# Fitting a nanobody to a helical face of a MADF protein

How can a binder cover greasy side chains when charged ones sit right beside them? That is the problem posed by this MADF domain-containing protein from Obtectomera, whose helices mix aromatic and aliphatic residues with lysines and arginines. Burying nonpolar surface is generally favorable, while burying a charge without a partner is costly.

Target sequence: MDKEDSIRLIQLYGSFKMLWDSKDPDHLNKSKREDCWRKISKEMKLPIPELKKKLDSLTGSYRREKSKQRKSNITGSGKDSFI

Starting nanobody: QVKLQQSGGGLVQPGGSLRLSCAASESIYLLLAMGWYRQAPGNQRELVATINVLGNTEYADSVKGRFTISRDNAKNTVYLQMNNLEPGDTAVYYCNLKVLRSLSDYYEYWGQGTQVTVSS

A model of the two together, with the target as the first chain:
Amino acid sequence: MDKEDSIRLIQLYGSFKMLWDSKDPDHLNKSKREDCWRKISKEMKLPIPELKKKLDSLTGSYRREKSKQRKSNITGSGKDSFI
Amino acid sequence: QVKLQQSGGGLVQPGGSLRLSCAASESIYLLLAMGWYRQAPGNQRELVATINVLGNTEYADSVKGRFTISRDNAKNTVYLQMNNLEPGDTAVYYCNLKVLRSLSDYYEYWGQGTQVTVSS
């Protein structure tokens, strides 16, 4: 998966608010969440487990980059905020 | 690190218009959504409008048809065009970014706040 496909995956995932926003009324609806993943899988032409693994990899890389930047810049914030 | 700089608030008469801006210090690869929230004295912070990276928008019922959220990706900036302002729109307005942290979780970033006052 190249950078353009990774950006597309993030955009598609972000468009399904119920998958990432705990305040969404459908966040805990297993059937509707699976429907969202099927739509992403159809658009990306990749299996759902592979897409989840790729998102996990991308977010892990981002967290490592933020950790290095934070140490370098002497910044501090909680889990849910950055200055 | 991401910083959000807000501008565009102020004092306006009822029926007037304002445009709020919020510039992010850098482009964000894992951006999920941008949005505007507001908080009046004695109240909880409430959602005003959101826009995702595909351009889909959501609005609070109290502002539908009067407010428009938009973004300029080249400037890493989100806007809130506020028309037909009412005294009930008086609040501090905060911009917000949500950035994917892990599956089903995200980081939040908040701007410093911009006062909007609607008074004759």

Every complex here is modeled, and every binding outcome is a prediction drawn from those models. Numbering is sequential along each chain, with no antibody scheme. Each variant is built from, and compared with, the best design so far, called the incumbent. Substitutions are always in the binder.

## CDR3 and the surface around target Y13 and W20

We begin with S to G at position 104, where the CDR3 serine hydrogen-bonds to target R33. For this variant, predicted affinity rises. The glycine backbone bonds to target Y13, and binder L32 also gains contact with that ring. Removing the side chain may let the loop settle closer. G104 joins the incumbent.

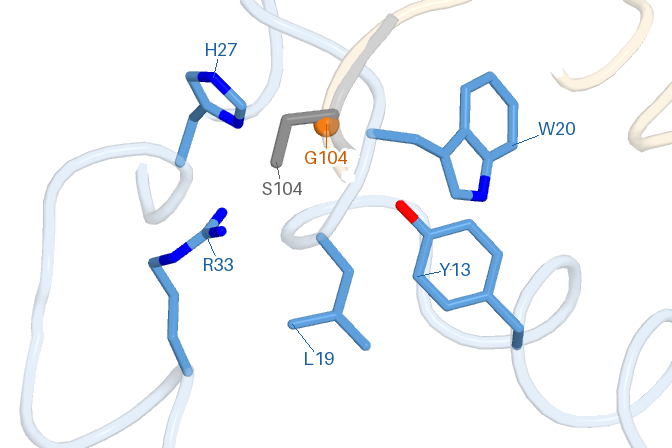
S to G at position 104 near target Y13 and R33, with the old side chain gray, the new one orange and target residues blue. These views use one predicted model apiece and draw its polar contacts as dashes; some don't hold up in repeat predictions, and the text doesn't count them.

L to Q at position 100 changes a CDR3 leucine resting on target Y13 and T59. The prediction is a much worse binder. Glutamine touches target I10 and Y13, while binder R101 loses its backbone hydrogen bond to target R63. A polar amide probably suits this largely nonpolar spot poorly.

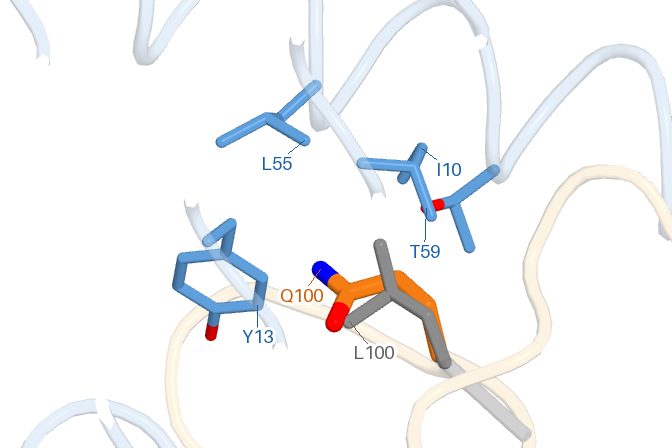
L to Q at position 100, with target I10, Y13, L55 and T59.

K to H at position 98 replaces a CDR3 lysine lying against target W20. Predicted affinity decreases sharply. The model finds no reliable pose, so there are no new contacts to interpret. Lysine's long, flexible chain may cover the indole in a way histidine cannot.

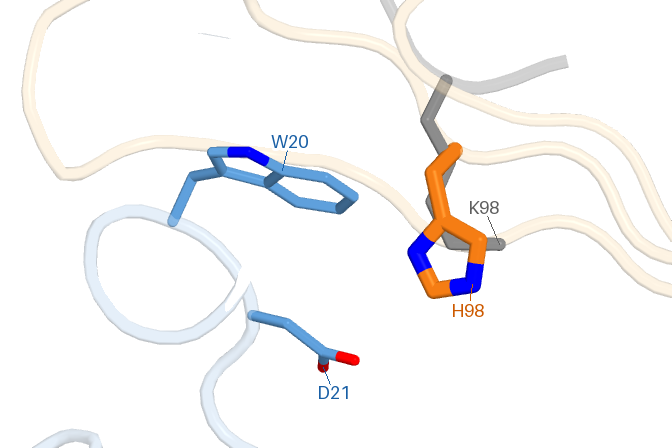
K to H at position 98, with target W20 and D21.

Target W20 also touches a CDR1 alanine, changed by A to Y at position 33. This variant shows reduced binding in the model. Tyrosine still meets W20, and binder Y107 gains contact with target K66. These contacts do not explain the decline, though the larger ring may crowd its neighbors.

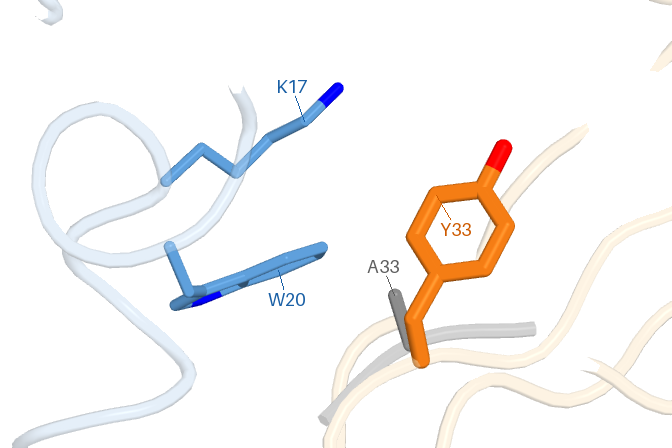
A to Y at position 33, with target K17 and W20.

## The tip of CDR3 and target W37, K52 and L55

Next, N to H at position 52 accompanies L to W at position 103. The CDR2 asparagine grazes target G14 and S15, while the leucine nestles among target Y13, W37, K52, L55 and D56. The pair is worth a look because it greatly impairs predicted binding. Histidine reaches target K17 and W20, and tryptophan keeps the leucine's partners except W37. The indole may be too large, but either substitution could be responsible.

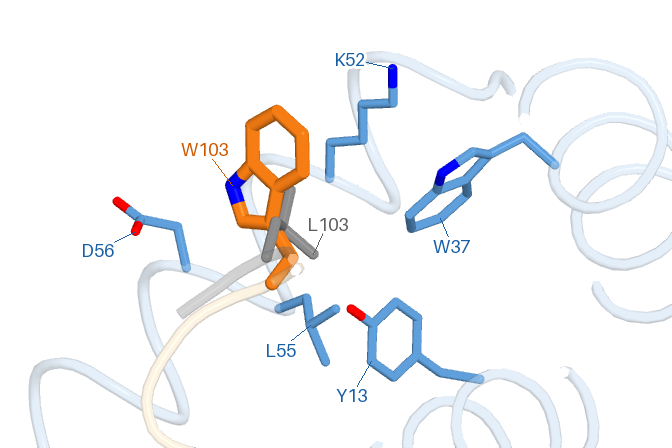
L to W at position 103, with target Y13, W37, K52, L55 and D56.

Another variant pairs R to Y at position 101 with L to F at position 103. The arginine's backbone bonds to target R63, and the leucine occupies the hollow just described. Built from the incumbent, this is predicted to be much the weaker binder. Tyrosine keeps the backbone bond and leans on R63, while phenylalanine touches target W37, K52 and L55. Ring bulk could be the trouble at either position.

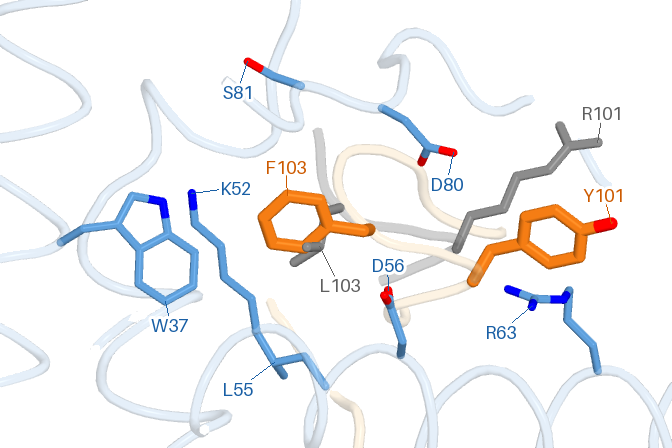
L to F at position 103 and R to Y at position 101, with target W37, K52, L55 and R63.

Now S to R at position 102 comes with L to I at position 103. The serine only brushes target Y13, T59 and R63, and the leucine sits in the same hollow. For this variant, predicted affinity rises. Arginine lies against target R63 despite their like charges, and binder Y107 gains contact with target K66. Isoleucine touches the same three residues as phenylalanine did, so shape may matter more than the choice of partners. Neither substitution can be credited alone, and both enter the incumbent.

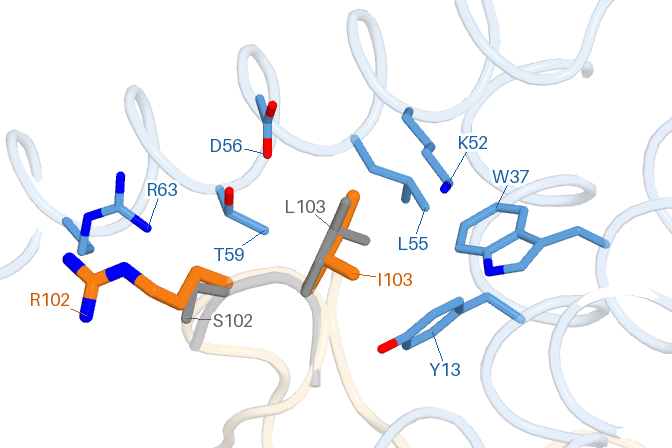
L to I at position 103 and S to R at position 102, with target W37, K52, L55 and R63.

## CDR1 and the length of CDR3

L to H at position 30 alters a CDR1 leucine touching target I10, T59 and Y62. The model marks this as probably a worse binder. Histidine keeps I10 and Y62 but lets go of T59, suggesting that a flat, polar ring fills this space less well.

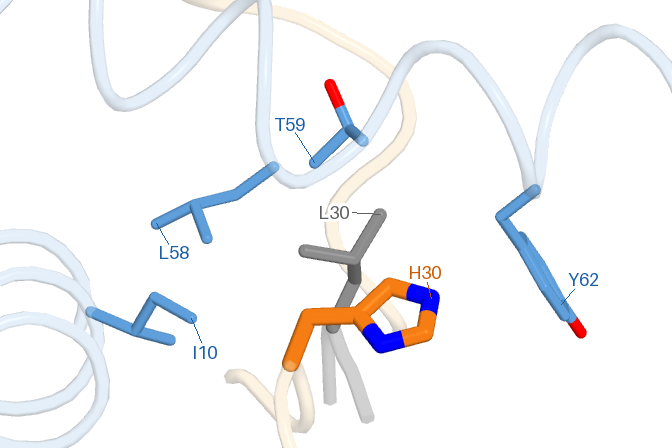
L to H at position 30, with target I10, L58, T59 and Y62.

D to L at position 105 is combined with Y to R at position 109. The aspartate has no lasting target contact, whereas the tyrosine rests against target K66 and hydrogen-bonds to it. Predicted affinity decreases. Neither new residue holds the target, binder V99 and Y107 leave target Y62, and binder Q1 loses its backbone bond to target Q69. Trading a lysine's partner for another positive charge is a plausible cause, though it is not isolated.

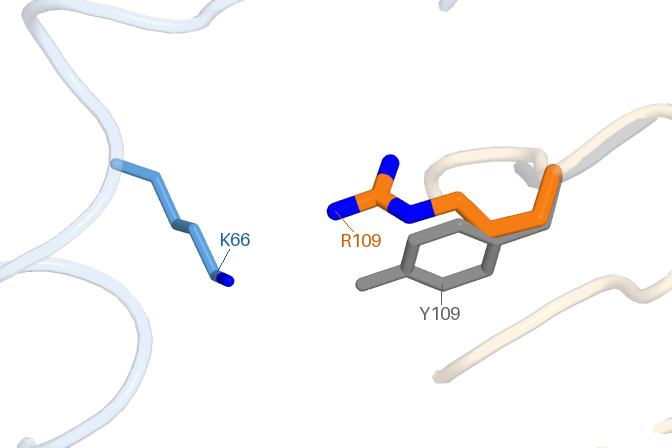
Y to R at position 109 near target K66, with the old binder laid onto the new pose.

I to P at position 103 changes the residue lodged against target W37, K52 and L55. This variant shows reduced predicted binding. Proline keeps only L55, probably because its short ring cannot reach across the hollow. It may also constrain the loop.

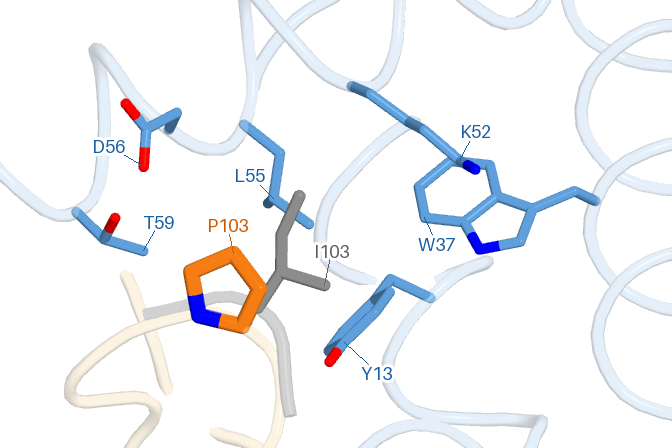
I to P at position 103, with target W37, K52 and L55.

D to P at position 105 arrives with Y to L at position 107. The aspartate has no steady partner, while the tyrosine lies on target Y62 and K66. The combination merits attention because it severely impairs modeled binding. Neither replacement engages the target, and the pose shifts. Binder R102 gains a salt bridge to target D56, but binder V99 leaves target Y62, and the backbone bonds to target R63 and Q69 disappear. The missing aromatic ring, a loop stiffened by proline, or both could account for this.

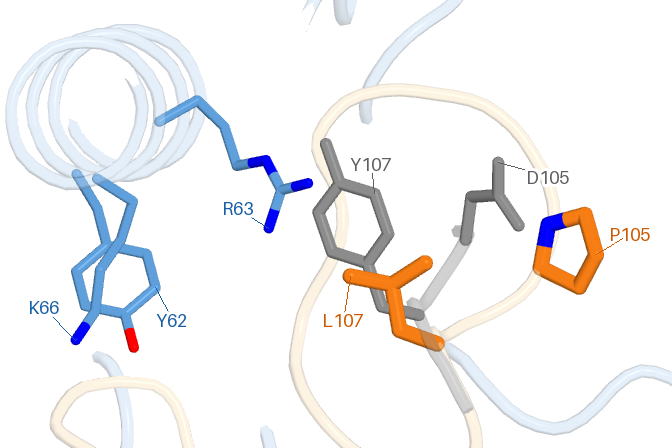
Y to L at position 107 and D to P at position 105, with target Y62, R63 and K66.

L to G at position 32 removes a CDR1 side chain spanning target Y13 and W20. Against its parent, this variant is predicted to be far weaker. Glycine scarcely reaches target G14 and W20, the pose moves, and binder Y29 leaves target I7. New hydrogen bonds to target L58 and T59 apparently cannot replace nonpolar packing between two aromatics.

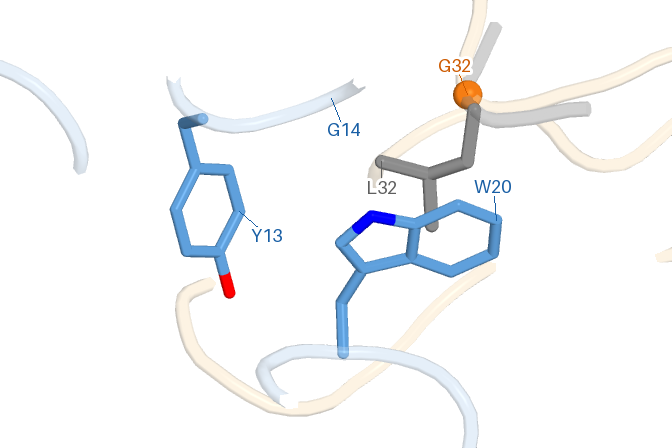
L to G at position 32, with target Y13, G14 and W20.

## The center and rim of the interface

L to W at position 100 enlarges the residue on target Y13 and T59. For this variant, predicted affinity falls steeply. Tryptophan touches target I10, Y13, L55 and L58, but binder Y29 loses I10 and L58, and binder L30 loses T59. The indole seems to win its contacts by displacing CDR1.

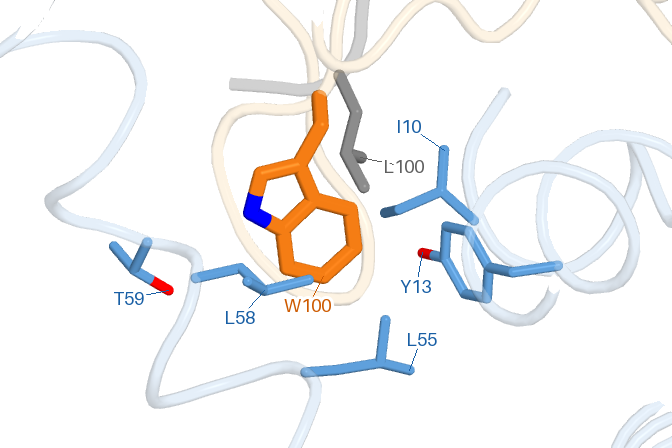
L to W at position 100, with target I10, Y13, L55, L58 and T59.

L to V at position 31 is paired with Y to Q at position 109. The CDR1 leucine just grazes target I10, and the tyrosine packs and hydrogen-bonds with target K66. The forecast is a worse binder. Valine still grazes I10, and glutamine has no steady partner. In a shifted pose, binder E26 forms a salt bridge with K66, but binder Y29 leaves target I7 and L58, and binder V99 leaves target Y62. Both variants lacking binder Y109 decline, which suggests its ring helps, although each carries a second substitution.

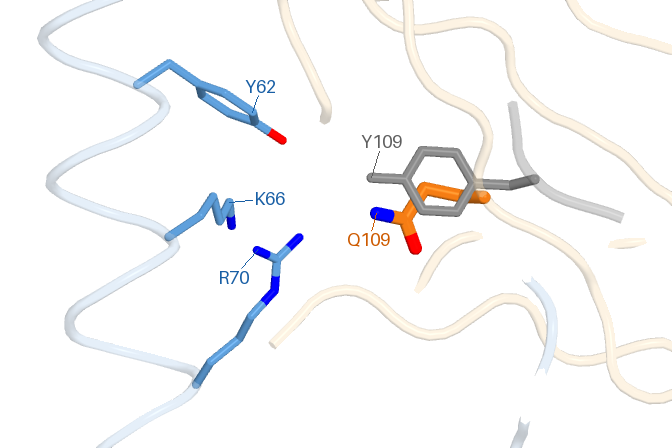
Y to Q at position 109, with target Y62, K66 and R70.

L to K at position 100 again replaces the leucine on target Y13 and T59. Predicted affinity decreases greatly. Lysine touches target Y13 and L55 and hydrogen-bonds to T59 and the L55 backbone, while the binder's backbone bonds to target R63 and Q69 vanish. Partly burying a charge probably costs more than the new bonds repay. Taken with glutamine and tryptophan, this suggests the site needs both leucine's size and its nonpolar character.

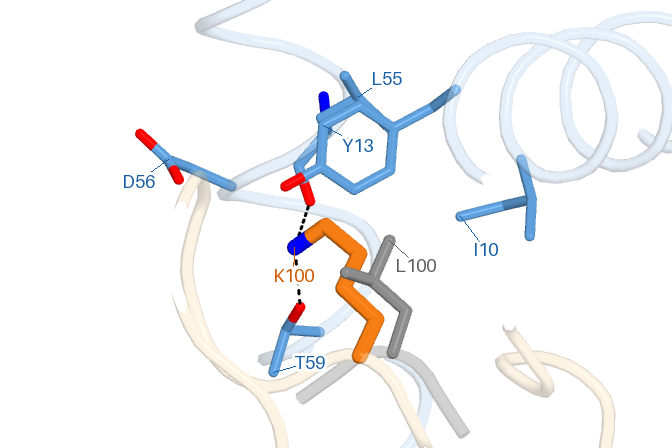
L to K at position 100, with target Y13, L55 and T59.

V to G at position 53 trims a CDR2 valine resting on target Q11. This variant shows improved predicted binding. The glycine backbone hydrogen-bonds to Q11, although binder Y107 loses contact with target K66. A polar partner probably suits this glutamine better than valine's methyl groups do. G53 joins the incumbent.

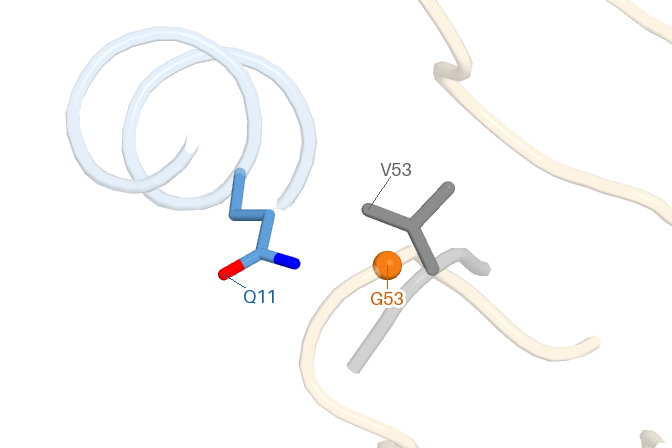
V to G at position 53, with target Q11.

## The assembled interface

The best design overall carries G53, R102, I103 and G104. It is predicted to bind far better than the starting nanobody, and its interface is modeled with confidence.

Final nanobody: QVKLQQSGGGLVQPGGSLRLSCAASESIYLLLAMGWYRQAPGNQRELVATINGLGNTEYADSVKGRFTISRDNAKNTVYLQMNNLEPGDTAVYYCNLKVLRRIGDYYEYWGQGTQVTVSS

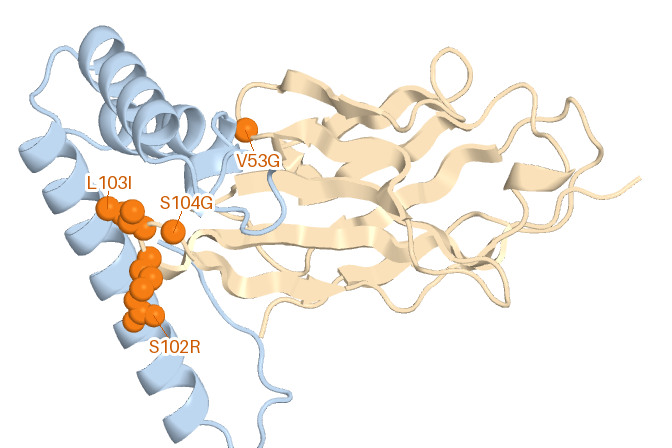
The whole final complex, with the target pale blue, the binder pale orange and side chains that differ from the start as orange spheres.

## What this target wants

The predictions favor a closely fitted aliphatic core: binder L100 on target Y13 and T59, L30 on target I10, T59 and Y62, and L32 between target Y13 and W20. Binder K98 is favored over histidine against W20, with a small residue at position 33 nearby. A branched aliphatic residue at binder position 103 suits target W37, K52 and L55, with isoleucine supported only alongside R102.

Glycine is favored at binder positions 53 and 104, where the backbone can bond to target Q11 and Y13. Paired substitutions give weaker support for keeping binder Y107, which covers target Y62, and Y109, which has no steady contact in the final model. Binder Y29 on target I7 and I10, and salt bridges from binder E26 and E58 to target K66 and K17, also appear in that model but remain untested.

The predictions argue against polar groups or bulky rings in the core, stripping the side chain from position 32, and proline at position 103. Above all, they disfavor gaining a contact at the expense of the packing around it.